# Designing a minibinder for sporulation protein YabP

The target, YabP: MNDETVRAHQEISLVDRAFLSIGGVEDVLSFDDTSIILQSCFGSIAVDGAELRIKSLSVETGELVIEGKIGGVLFFEPTEQKKKRFFGRK

The starting binder: SAVERIKRRVRKYKKRAKRKMARDNFESVLETLDKGNGEFNREYGKQALALLKLYRKAIERKGEKGEVSDEDVEEYKMMLNDIIRLIEKELQ

Backbone model:
Amino acid sequence: MNDETVRAHQEISLVDRAFLSIGGVEDVLSFDDTSIILQSCFGSIAVDGAELRIKSLSVETGELVIEGKIGGVLFFEPTEQKKKRFFGRK
Amino acid sequence: SAVERIKRRVRKYKKRAKRKMARDNFESVLETLDKGNGEFNREYGKQALALLKLYRKAIERKGEKGEVSDEDVEEYKMMLNDIIRLIEKELQ
């Protein structure tokens, strides 16, 4: 992080519709065998499918590998500013 | 060896696990440790540790949602925490 001179970067690759690699993962919000929800540097990512499991996670790169029958990958826009203005001050 | 001792513990818990998801998660941990080719590799040890912590967080969330009983959550967490402790010791 201290030597970062490049803008945030994320690469996503899907091999055989069975191995999905996602970079820049910051958190796994939800995980089961049909649905995985991730938080990333570019917003949330939802992965839908069957027999899903998280096969590996690289701490250094934030790369996460999902194995299973991948049916869909959805990207959601980051909304960080609006969450800070929520009235849930308690 | 350290890696074989850890893998033996993971295989034991995989065999005891009642849920398919837990067995698959332990298999992923074994596959990660296997990348060290018979030795405890520091990088793959860190990756296995990250997976285990992720699985722990996931089962805690399922317990909070009532999707898994408190008893099953605590049993699975006990298994995960034991393996985490073994790996953390080797990474020290």

All structures and binding outcomes here are computed predictions, not laboratory measurements.

## Trial 1

What's the verdict on L51F? Unfavourable, with weaker predicted binding. L51, on the binder's third helix, rests against target strand residues I54, K55, S56 and L57. With phenylalanine there is no reliable docked structure, perhaps because the ring is too bulky.

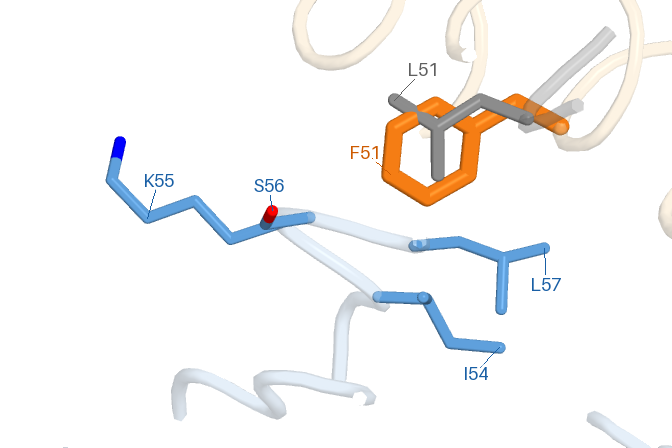
L51F beside target I54 to L57, with the old side chain gray, the new one orange and target residues blue. The close-ups each come from a single predicted structure, whose polar contacts are dashed; the text goes by what most predictions agree on, which may be fewer bonds.

## Trial 2

Does K62N help or hurt predicted binding? Neither. Binder K62, on helix 3, only grazes target D32, and asparagine only grazes target F31, so little seems to be at stake in this pose.

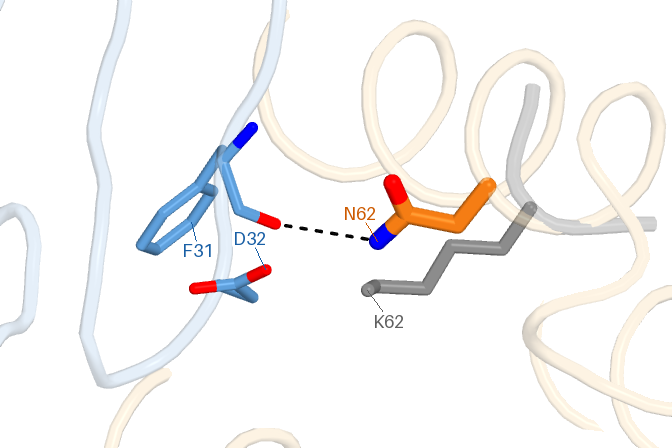
K62N with target F31 and D32.

## Trial 3

Does R61E+K62E strengthen or weaken the modelled complex? It weakens it. These helix 3 residues lightly touch target S30 and D32, and the variant has no dependable pose. Two new acids may be repelled by target D27 and D32.

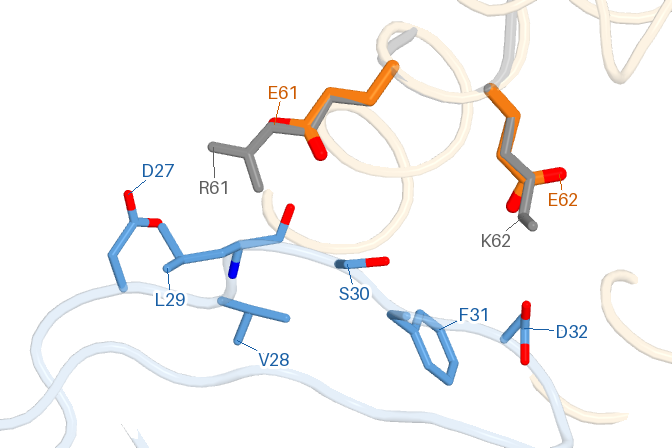
R61E+K62E laid onto the earlier pose, with target D27 to D32.

## Trial 4

Is Y55R+K57Q predicted to bind more poorly than the best design so far? Yes, far more poorly, with no credible pose. Binder Y55 lies against target F31 and hydrogen-bonds to the target's I54 backbone, while binder K57 just brushes target D27 and V28. Replacing a ring with a charge on this hydrophobic patch is the likelier cause, though neither swap is tested alone.

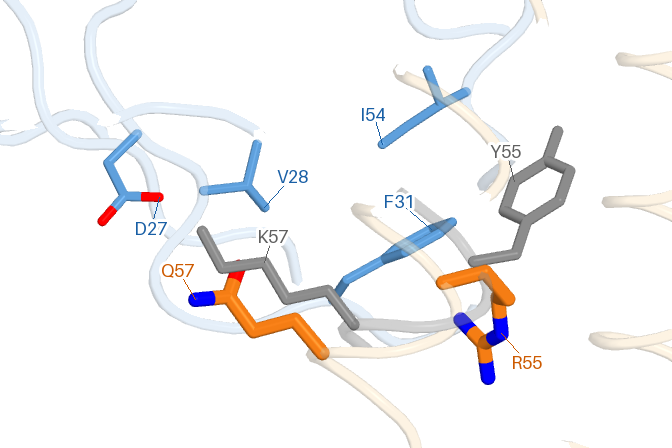
Y55R+K57Q with target D27, V28, F31 and I54.

## Trial 5

What's the verdict on E43Q+R61Y? Unfavourable: predicted binding falls. Glutamine removes a like-charge pairing with target E60 but also most of the packing there. Tyrosine, like arginine, only skims target S30. The contacts don't single out a cause.

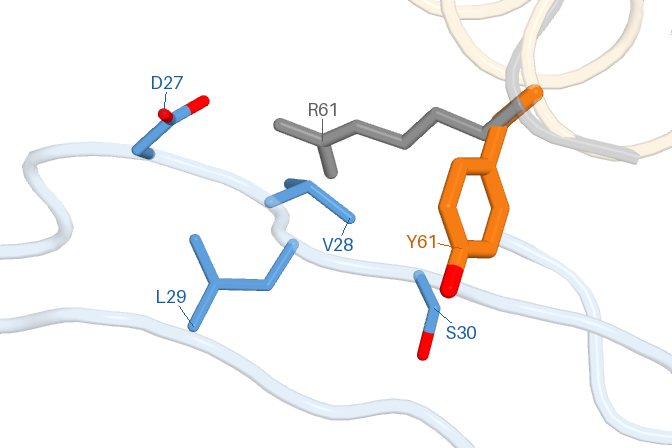
R61Y with target D27 to S30.

## Trial 6

Does E27R+L54A help or hurt predicted binding? Neither. Alanine gives up the binder's helix 3 packing against target V28, F31 and I54, and the new helix 2 arginine approaches positively charged target R53. Fresh contacts may compensate: binder M21 meets target D32 and D33, and binder S28 hydrogen-bonds to the target's I54 backbone.

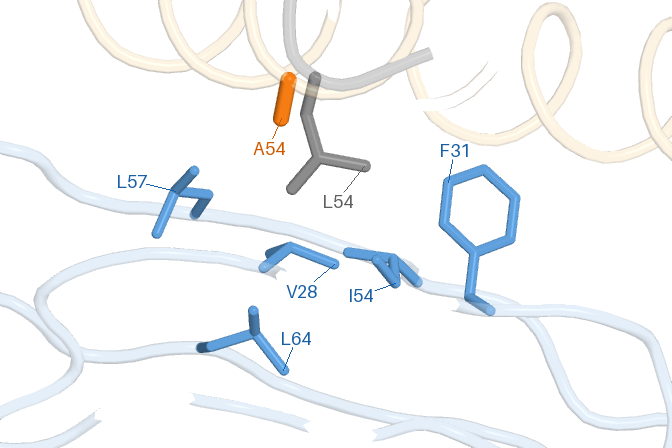
L54A with target V28, F31, I54 and L57.

## Trial 7

Does L54V+R61Y strengthen or weaken the modelled complex? It does neither. Valine keeps hydrophobic contact with target V28 and F31 but no longer reaches target I54. Tyrosine makes no lasting contact, though the arginine it replaces made little.

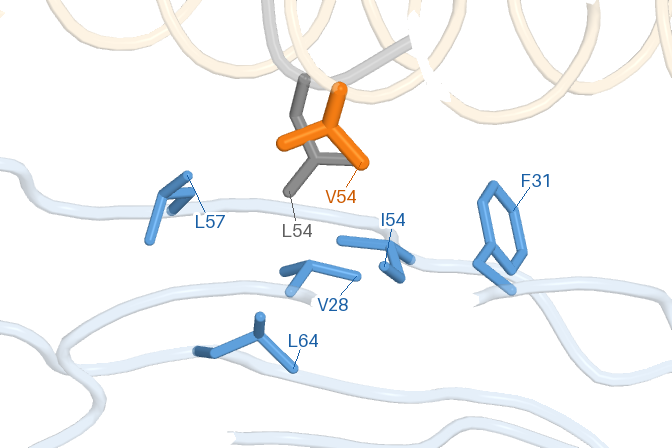
L54V with target V28, F31, I54 and L57.

## Trial 8

Is A58N predicted to bind more poorly than the best design so far? No, it binds better in the model and is carried forward. Asparagine keeps this helix 3 position against target F31 and adds a hydrogen bond to that residue's backbone. An amide suits exposed strand backbone, which probably explains the gain. Binder S28 also gains a hydrogen bond to the target's I54 backbone.

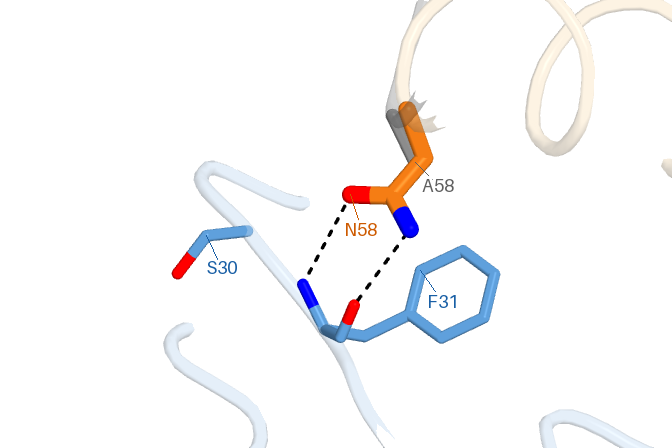
A58N with target S30 and F31.

## Trial 9

What's the verdict on M21I+L54A? Unfavourable, with weaker binding expected. On helix 2, isoleucine sits more firmly against target F31 and D32 than methionine does. Alanine, however, loses the leucine's hold on target V28, F31 and I54, which the isoleucine may not offset.

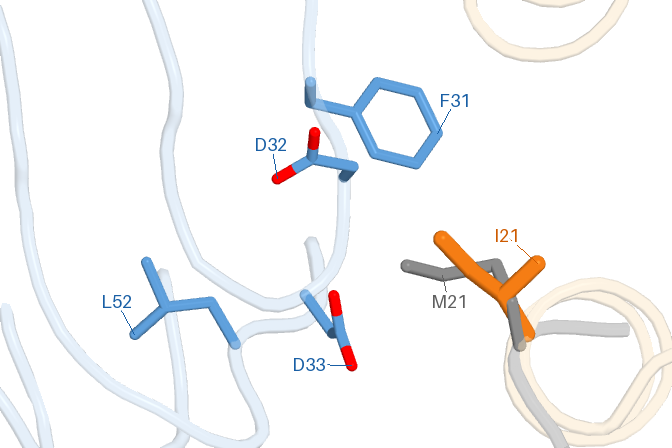
M21I with target F31, D32 and D33.

## Trial 10

Does L54A alone help or hurt predicted binding? It hurts. Alanine reaches target V28 but not F31 or I54. Binder S28 and E31 also lose their polar links to target R53, and binder R61 its bond to the target's L29 backbone. In this design, the leucine seems to steady the wider interface.

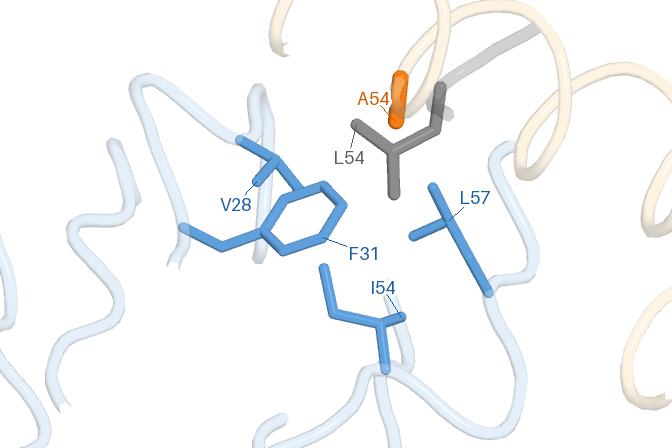
L54A with target V28, F31, I54 and L57.

## Trial 11

Does S28G strengthen or weaken the modelled complex? It weakens it greatly. Binder S28, on helix 2, hydrogen-bonds to target R53 and the I54 backbone and rests against target K55. Glycine only grazes that arginine: it has no hydroxyl to offer and may also loosen the helix.

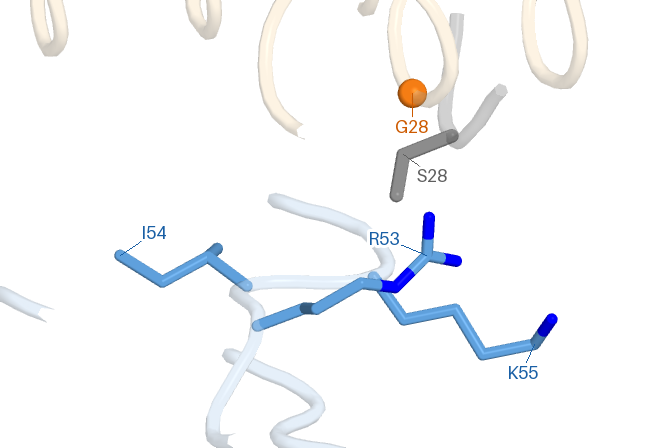
S28G with target R53, I54 and K55.

## Trial 12

Is R61K predicted to bind more poorly than the best design so far? No, about equally. Lysine loses the arginine's packing on target S30 but keeps its charge and its hydrogen bond to the target's L29 backbone, which appears sufficient.

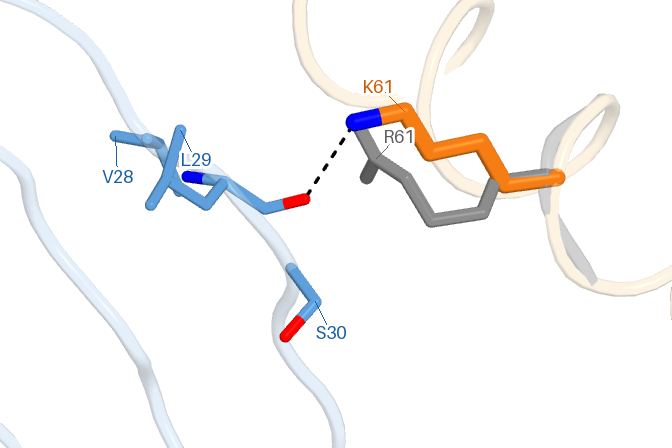
R61K with target V28, L29 and S30.

## Trial 13

What's the verdict on E31K+L54D? Very unfavourable: predicted binding drops sharply, and no trustworthy pose emerges. Binder E31, on helix 2, forms salt bridges with target R53 and K55, which lysine would repel. Aspartate would put a charge against hydrophobic target V28, F31 and I54. Either could be responsible.

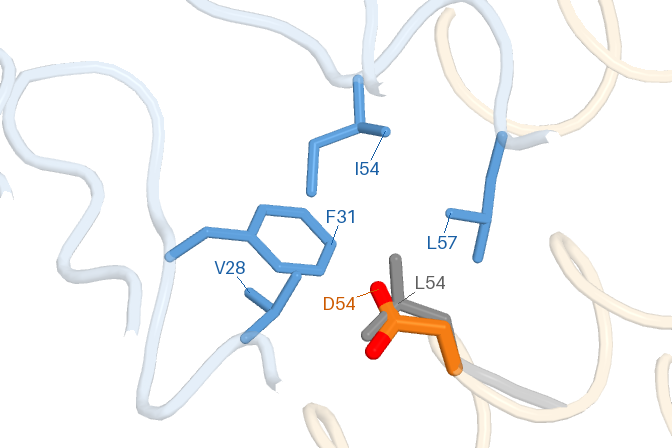
L54D laid onto the earlier pose, with target V28, F31, I54 and L57.

## Trial 14

Does N25T+Y55F help or hurt predicted binding? It helps, and both swaps are kept. Threonine on helix 2, like asparagine, just brushes target F31. Phenylalanine stays against that ring but loses tyrosine's hydrogen bond to the target's I54 backbone, and binder L54 loses contact with target I54. The hydroxyl seems dispensable, but the contacts don't explain the gain.

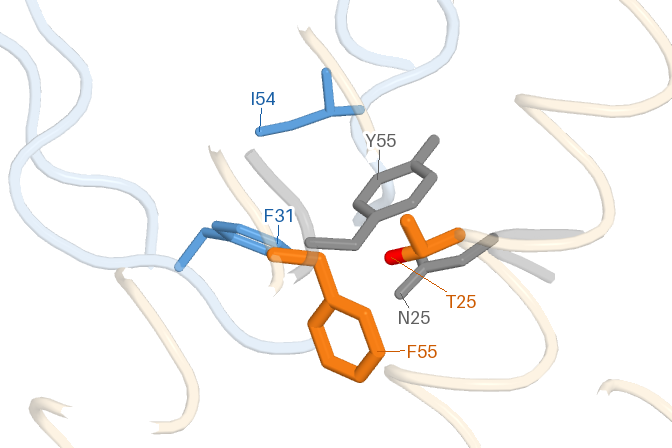
N25T+Y55F with target F31 and I54.

## Trial 15

Does Y44S+K62Q strengthen or weaken the modelled complex? It weakens it. Binder position 44, on helix 3, has no lasting target contact either way. Binder K62 now forms a salt bridge with target D32, which neutral glutamine cannot keep. That is the likelier cause, though losing the tyrosine could affect the binder's fold.

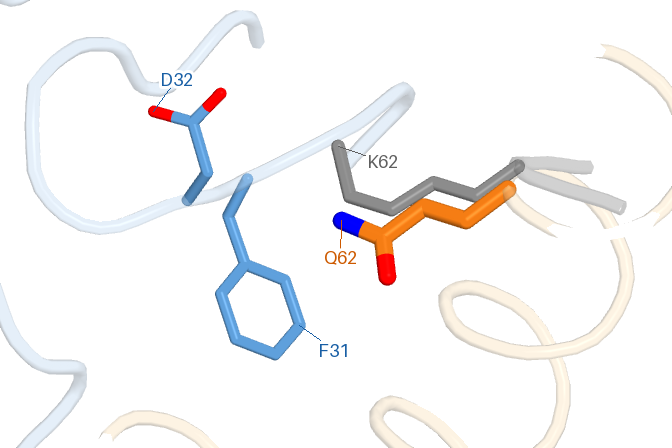
K62Q with target F31 and D32.

## Trial 16

Is S28G, on this newer background, predicted to bind more poorly than the best design so far? Yes, far more poorly. The hydrogen bonds to target R53 and the I54 backbone vanish again, and binder L51 loses contact with target S56. The serine appears to anchor this side of the interface.

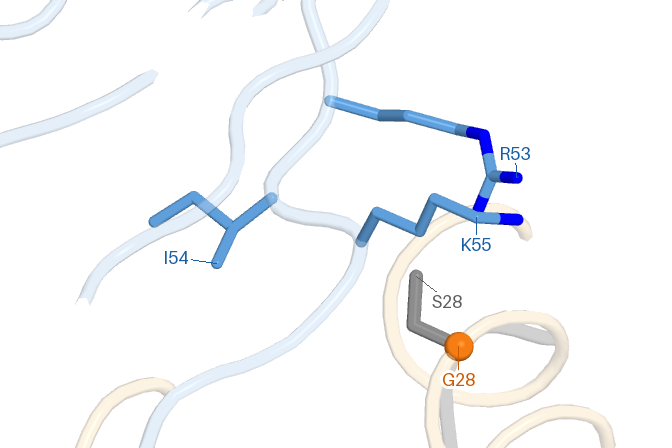
S28G with target R53, I54 and K55.

## Trial 17

What's the verdict on E43D+K62E? Unfavourable, with weaker computed binding. Aspartate on helix 3 leaves the like-charge pairing with target E60 in place. Glutamate breaks the lysine's salt bridge with target D32 and finds no other partner, which plausibly accounts for the loss.

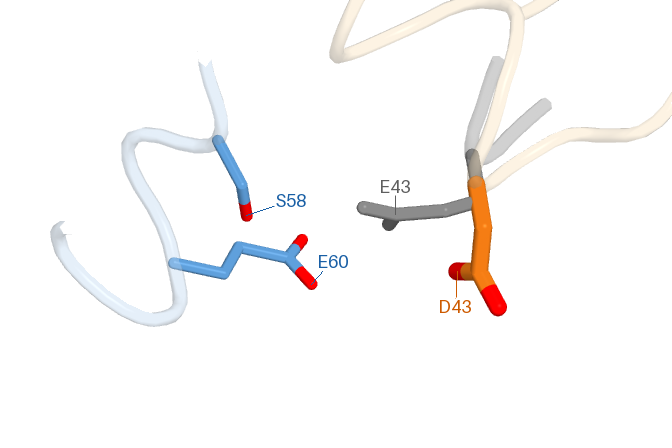
E43D with target S58 and E60.

## Trial 18

Does K12E+L54A help or hurt predicted binding? It helps, and both swaps are carried forward. Binder position 12, on helix 1, has no lasting target contact before or after. Alanine trades leucine's packing on target V28 and F31 for light touches on those residues and target L57. The contacts don't explain the gain. Since L54A alone hurts in trial 10, its effect may depend on the other swaps present.

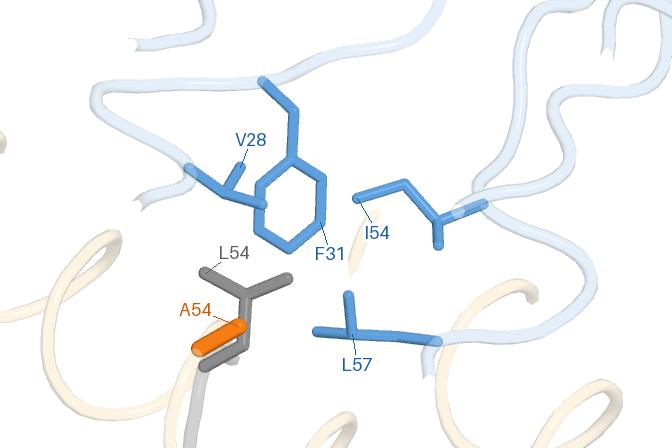
L54A with target V28, F31, I54 and L57.

## Trial 19

Does S28A+R61E strengthen or weaken the modelled complex? It weakens it greatly. Alanine still meets target K55 but cannot make serine's hydrogen bonds. Glutamate loses the arginine's salt bridge with target D27 and its bonds to the target's V28 and L29 backbone. Both losses probably contribute.

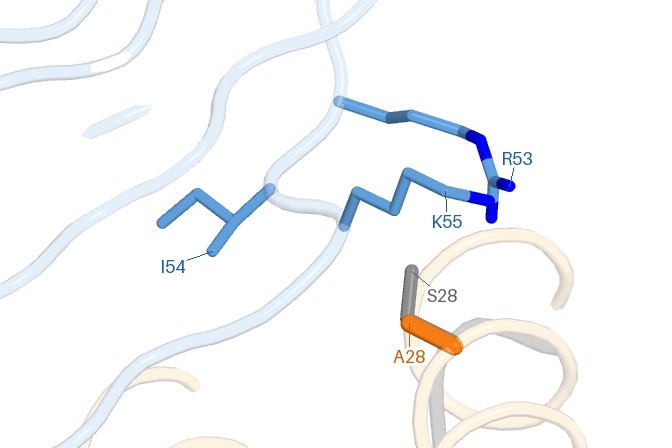
S28A with target R53, I54 and K55.

## What YabP wants from a binder

The best design overall carries K12E+N25T+L54A+Y55F+A58N and is predicted to bind far better than the start.

Its sequence: SAVERIKRRVREYKKRAKRKMARDTFESVLETLDKGNGEFNREYGKQALALLKAFRKNIERKGEKGEVSDEDVEEYKMMLNDIIRLIEKELQ

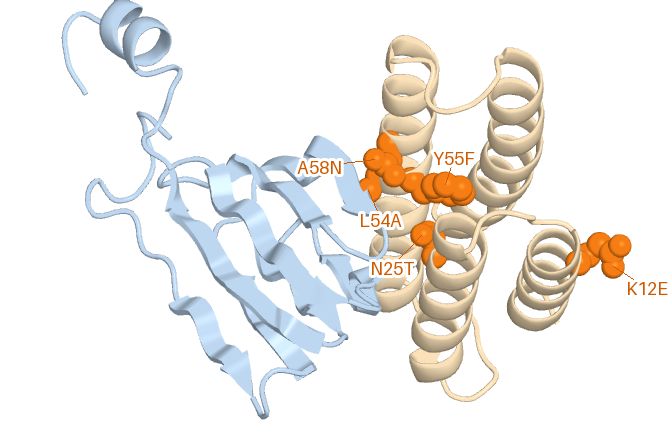
The final complex, with the target pale blue, the binder pale orange and side chains that differ from the start as orange spheres.

The predictions favor hydrogen bonds to the target's exposed strand backbone: from binder S28 to target I54, binder N58 to target F31, and binder R61 to target V28 and L29. Lysine also serves at binder position 61 in the one design tested.

They also favor a hydrophobic centre, with binder L51 against target I54 and L57, and an aromatic ring at binder position 55 against target F31. Binder position 54 can take leucine, valine or alanine, depending on the rest of the sequence.

Around that centre, the modelled charges are complementary. Binder E31 pairs with target R53 and K55, binder K57 and R61 with target D27, binder K62 with target D32, and binder K46 with target E60.

In the binder, the predictions argue against losing the hydroxyl at 28 or placing phenylalanine at 51. On the evidence of paired swaps only, they also disfavor charges at 54 or 55, lysine at 31, and acids at 61 or 62.